The surface that this minibinder covers on its target, a DUF86 domain-containing protein from Pyrodictiaceae, is mostly helical, with a nonpolar middle and charged side chains around the rim. The 79-residue binder lays its first and third helices across it. Every structure and every effect on binding described here comes from computation rather than measurement.

Target sequence: MGLRTWVEELAALHLLQVQAQALIDMAKRFAAELGYTPSTTREAIQALRREGVINDAEARLLKSIAGFRNIVVHEYATVDMRLVRRLVEEREYSKPVVLAAKLLEEAHKRGIDP

Starting binder sequence: MSSFLELAVKMAQLAYIIFIRKVRRRLRSGRERRRYRRAKAELEGLIERMREAAAEGDAEKVAELVREFLEVLEEFFEE

The predicted pose of the binder on its target:
Amino acid sequence: MGLRTWVEELAALHLLQVQAQALIDMAKRFAAELGYTPSTTREAIQALRREGVINDAEARLLKSIAGFRNIVVHEYATVDMRLVRRLVEEREYSKPVVLAAKLLEEAHKRGIDP
Amino acid sequence: MSSFLELAVKMAQLAYIIFIRKVRRRLRSGRERRRYRRAKAELEGLIERMREAAAEGDAEKVAELVREFLEVLEEFFEE
């Protein structure tokens, strides 16, 4: 593995982290629009599940994305670059986009406007 | 604070960058390069249209374009 590969993995890690944060921000804002005041990301996700905005599978995915982001932000020394490589290989970067589309559609249905 | 529309466009943009950096390093043939160039151009056009729709506040159009973006990615990897 050369320096270029390592730099690419760090770039992917950063991009995935920023993407995860954007999704968390959407989820928290959605919960707030529904009248909740969640103190944690988990509470925001639970609110969205309770209100039928997301189903069980979508909630599990969102929790895993939030968990990954927490590790990267708070425990970055423990981030295994093999995991980052696998997330890219398995196209896991598309999954936050799927959830974003779902949240936009649900916001539109409910008259929640940005 | 970014709007729902801006956050969704940002997530698509980030996915696009990851896709480009990954795939560009792995092209082996002229056919693969042509497929890549077509997909890249299509994804870029969709992102530009997403930005325009988001600036207009058109949530329905942004969601539609994000879904089209996801379809292009899926089709690229189906072989």

Each mutation is made in the working design, the best so far, and judged against it. The starting binder is the first working design.

What happens when Leu70Asn puts a polar amide on the binder's third helix?

Result: Predicted affinity falls sharply. Leu70 rests against the target's Val97 and Val98, and asparagine keeps those neighbors. Valine side chains offer no hydrogen bonds, so the amide probably gives up water without compensation.

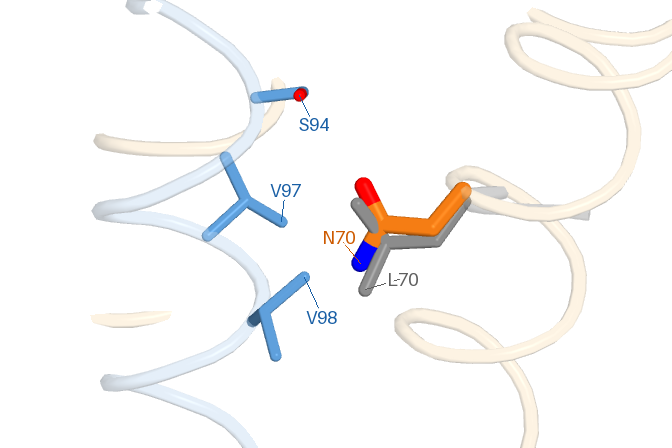
Leu70Asn, with the old side chain gray, the new one orange, and the target's Ser94, Val97 and Val98 blue. These views use one predicted model apiece and draw its polar contacts as dashes; the discussion ignores those that don't recur across predictions.

How does the longer, nonpolar side chain of Leu70Met fare?

Result: It is strongly disfavored by the calculation. Methionine meets the same valines and reaches the target's Ser94, but elsewhere the binder's Ala15 loses the target's Tyr93. Leucine's branched shape may matter as much as its greasiness.

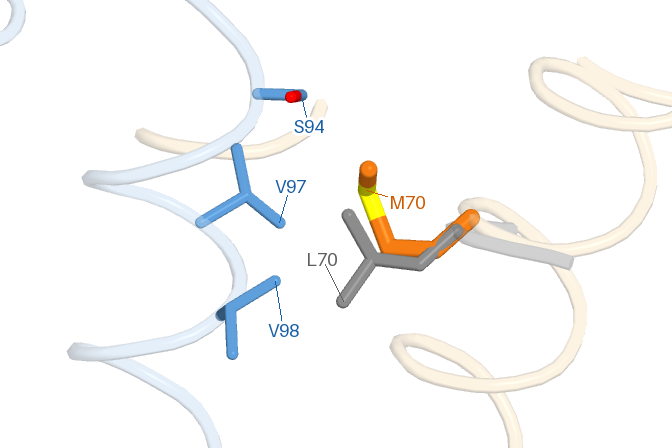
Leu70Met beside the target's Ser94, Val97 and Val98.

What does Arg67Val do, a turn earlier on that helix?

Result: Computed binding drops steeply. Arg67 lies against the target's Ala101 and forms a salt bridge with its Glu105. Valine has neither that reach nor that charge, a plausible cause, though this design's modelled placement is too uncertain to show new contacts.

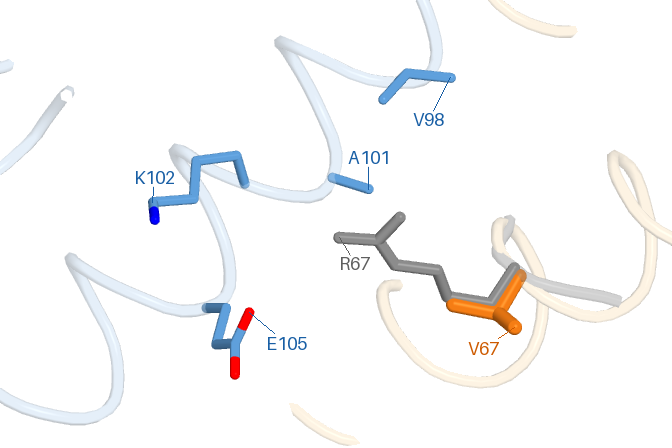
Arg67Val with the target's Val98, Ala101, Lys102 and Glu105.

What follows when Ala15Gly removes a methyl group from the binder's first helix?

Result: The mutation is predicted to be very damaging. Alanine nestles against the target's Tyr93, whereas glycine only grazes that ring and the target's Gln19. Lost packing and glycine's tendency to loosen helices may both contribute.

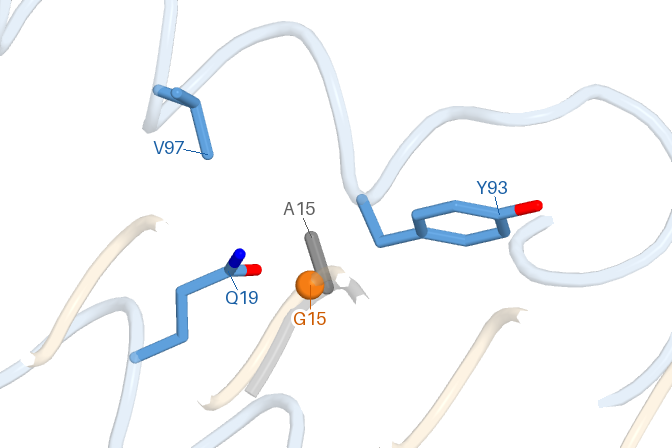
Ala15Gly near the target's Gln19, Tyr93 and Val97.

How does the target receive an aromatic ring on the first helix, through Ile18Phe?

Result: Predicted affinity falls a long way. Ile18 sits among the target's Leu15, Leu16, Val88 and Tyr93. Phenylalanine keeps these and adds Ala12, but the binder's Ala15, Ile17 and Arg21 lose contacts, suggesting that the ring props its neighbors away.

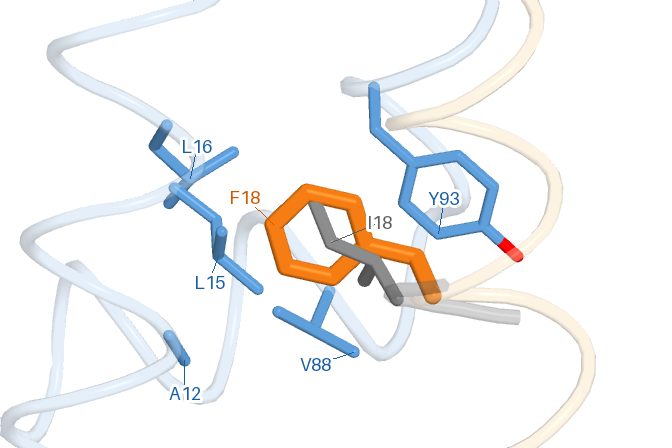
Ile18Phe among the target's Ala12, Leu15, Leu16, Val88 and Tyr93.

What about Ile18Leu, which keeps the size and moves the branch?

Result: Computed binding goes down markedly. Leucine gains the target's Ala12 but lets go of its Val88. Taken with phenylalanine, this suggests a pocket that selects for isoleucine's particular shape.

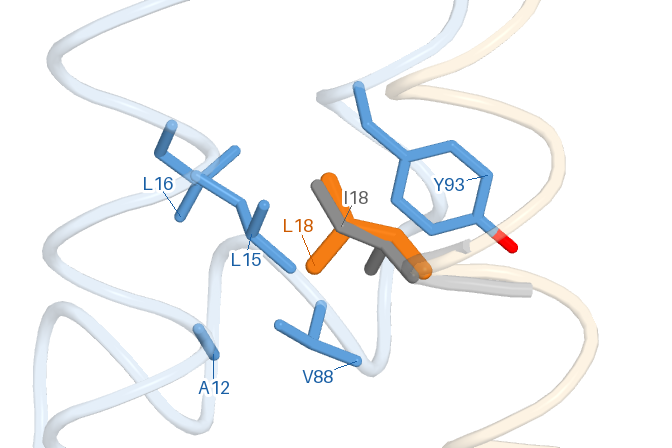
Ile18Leu among the target's Ala12, Leu15, Leu16, Val88 and Tyr93.

What comes of Glu74Ile, which removes a charge from the third helix?

Result: The calculation heavily disfavors it. Glu74 only brushes the target's Arg91, and isoleucine finds no lasting partner. The contacts do not explain so large an effect, although longer-range charge attraction could be involved.

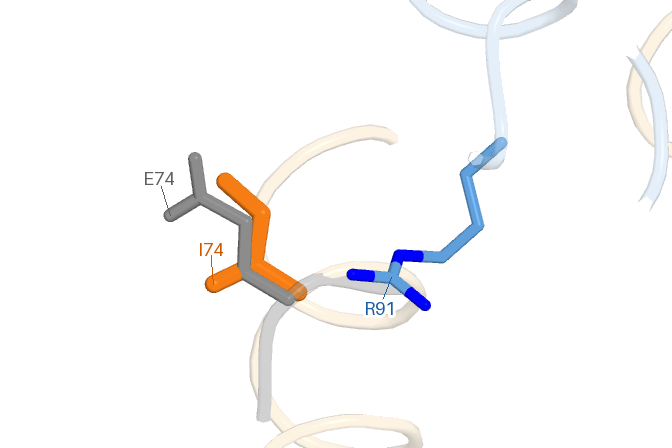
Glu74Ile and the target's Arg91.

Does Phe19Ile, trading a ring for a branched chain on the first helix, change anything?

Result: Predicted affinity falls. Both side chains touch the target's Tyr93, so the partner is unchanged. A flat aromatic ring may simply fit against tyrosine better.

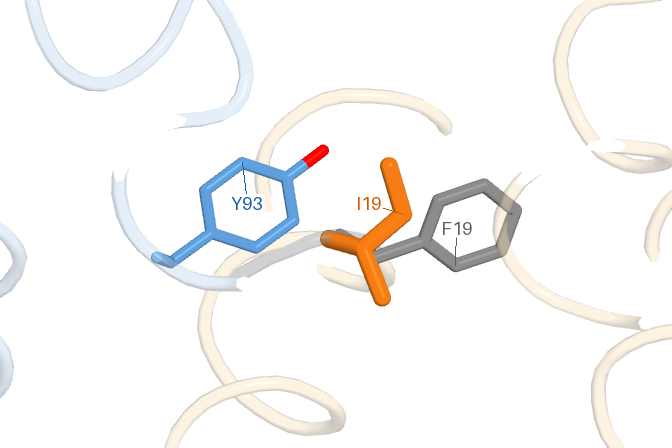
Phe19Ile next to the target's Tyr93.

What happens with Met11His, on the first helix near the middle of the interface?

Result: It is predicted to be severely damaging. Met11 lies among the target's Gln19, Ala22, Leu23, Pro96 and Ala100, with a backbone hydrogen bond to Gln19. The histidine design cannot be placed reliably, but a stiff, polar ring probably suits this largely nonpolar hollow poorly.

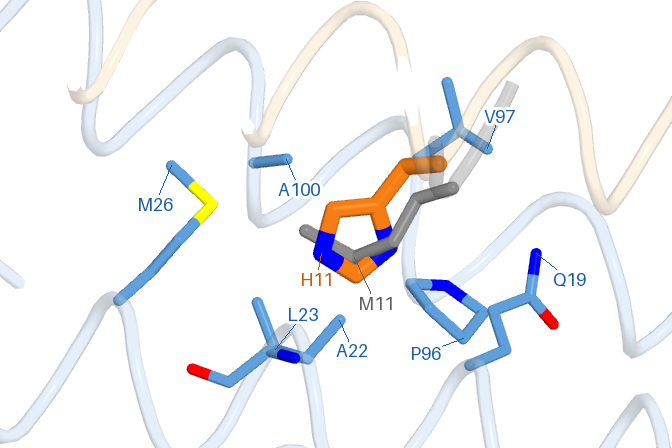
Met11His with the target's Gln19, Ala22, Leu23, Met26, Pro96, Val97 and Ala100.

How does Arg21Lys, one positive residue for another on the first helix, turn out?

Result: Computed binding goes down greatly. Arg21 forms a salt bridge with the target's Glu8, while lysine makes no consistent contact. Charge alone seems insufficient without arginine's reach and broad hydrogen-bonding tip.

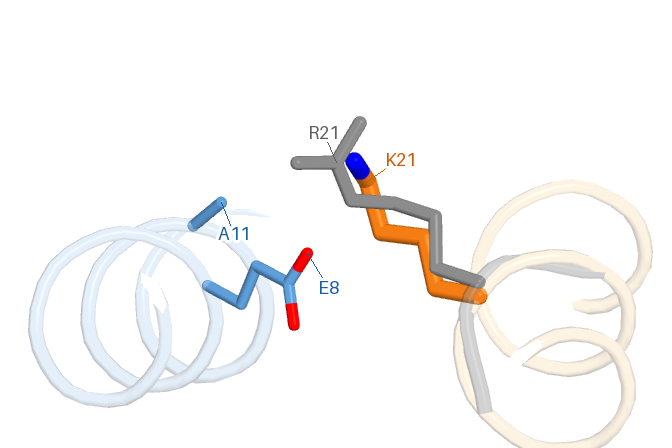
Arg21Lys near the target's Glu8 and Ala11.

What is the effect of Leu73Phe, which enlarges a side chain on the third helix?

Result: The design is disfavored by the calculation. Leucine scarcely reaches the target's Arg91, whereas phenylalanine settles against its Tyr93 and Ser94. The added contacts leave the decline unexplained.

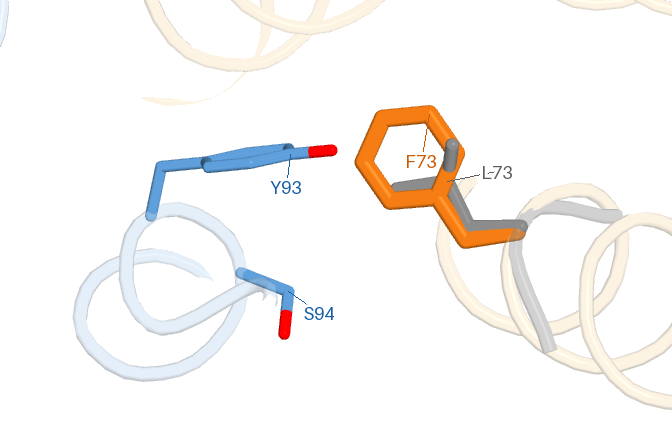
Leu73Phe beside the target's Tyr93 and Ser94.

What if Arg25Ser shortens a side chain toward the end of the first helix?

Result: The mutation is predicted to be tolerated, with binding about the same, and is not carried forward. Arg25 leans on the target's Glu8 without a salt bridge, and serine gives up that contact, which apparently contributes little.

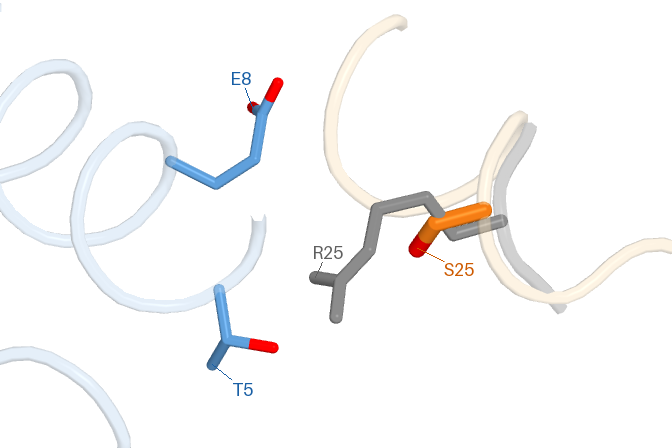
Arg25Ser with the target's Thr5 and Glu8.

How does a ring do in place of the binder's Arg21, in Arg21Phe?

Result: Predicted affinity falls substantially. Phenylalanine touches the target's Ala11 but cannot pair with its Glu8. As with lysine, the missing salt bridge is the likely cost.

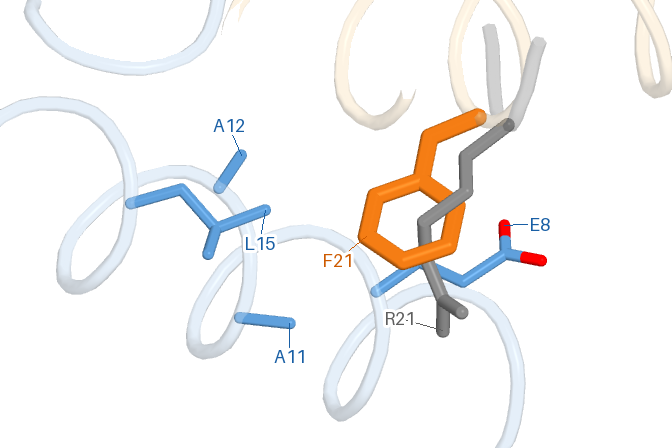
Arg21Phe near the target's Glu8, Ala11, Ala12 and Leu15.

What does Leu7Tyr do, early in the first helix?

Result: Computed binding goes up, and this becomes the working design. Tyrosine meets the same target residues as leucine: Ala22, Asp25 and Met26. A broad ring with a polar tip may suit this mixed patch better. The third helix also adjusts, with Ala59 reaching the target's His108 and Ala63 trading the target's Leu104 for Glu105, so the cause need not be local.

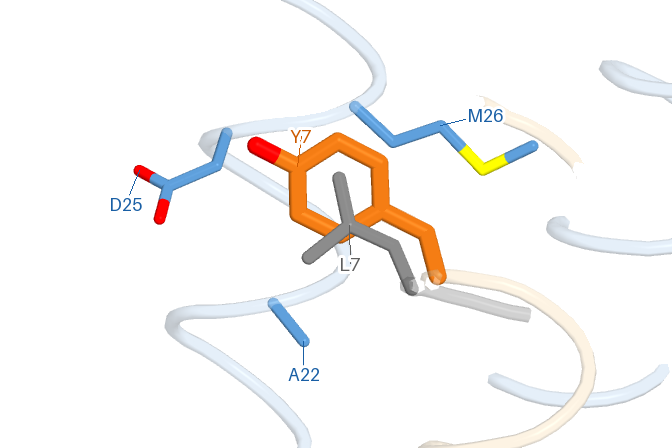
Leu7Tyr against the target's Ala22, Asp25 and Met26.

With Tyr7 in place, what comes of adding a hydroxyl one turn earlier, through Phe4Tyr?

Result: It is predicted to be damaging. Phe4 contacts the target's Met26, Arg29, Phe30, Ala107, Ile112 and Pro114. Tyrosine gains the target's Leu104 and a hydrogen bond to the Ile112 backbone, but loses Phe30 and a backbone hydrogen bond with Pro114. Accommodating the hydroxyl may shift the ring unfavorably.

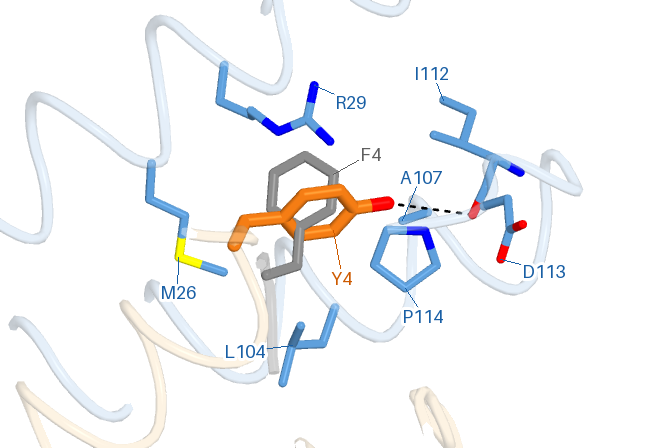
Phe4Tyr with the target's Met26, Arg29, Leu104, Ala107, Ile112, Asp113 and Pro114.

What comes of removing that ring, through Phe4Leu?

Result: Predicted affinity rises, and the mutation joins Leu7Tyr in the working design. Leucine keeps the target's Met26, Arg29, Phe30 and Pro114, giving up Ala107, Ile112 and the backbone hydrogen bond. The binder's Ala59 moves from the target's His108 to Pro114. Since the larger tyrosine is disfavored, a compact nonpolar residue may seat more comfortably here.

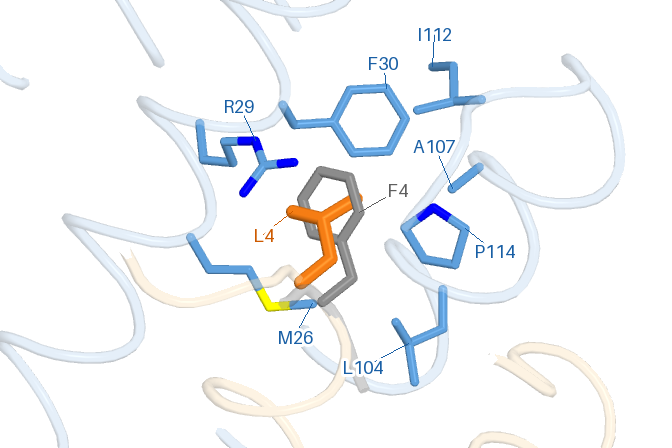
Phe4Leu with the target's Met26, Arg29, Phe30, Leu104, Ala107, Ile112 and Pro114.

The best design overall carries Phe4Leu and Leu7Tyr, and the calculation strongly favors it over the start. Its sequence is: MSSLLEYAVKMAQLAYIIFIRKVRRRLRSGRERRRYRRAKAELEGLIERMREAAAEGDAEKVAELVREFLEVLEEFFEE

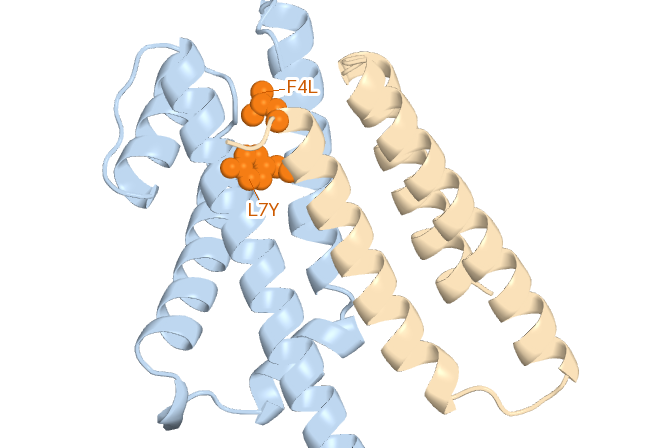
The final complex, with the target pale blue, the binder pale orange, and its Leu4 and Tyr7 side chains as orange spheres.

Against this target, the predictions favor a closely fitted nonpolar core. On the binder's first helix, that means compact leucine at position 4, tyrosine at 7 over the partly polar patch, flexible methionine at 11 and isoleucine at 18, with alanine at 15 and phenylalanine at 19 near the target's Tyr93. On the third helix, it means leucine at 70 against the target's valines. At the rim, they favor arginines at binder positions 21 and 67, paired with the target's Glu8 and Glu105, and keeping the binder's Glu74, while position 25 accepts serine.

The changes to avoid are polar groups at binder positions 11 and 70, glycine at 15, extra bulk at 4, 18 and 73, and the loss of those salt bridges. Even conservative swaps at 18, 21 and 70 carry large predicted costs, so side chains there appear to need the matching shape as well as the matching chemistry.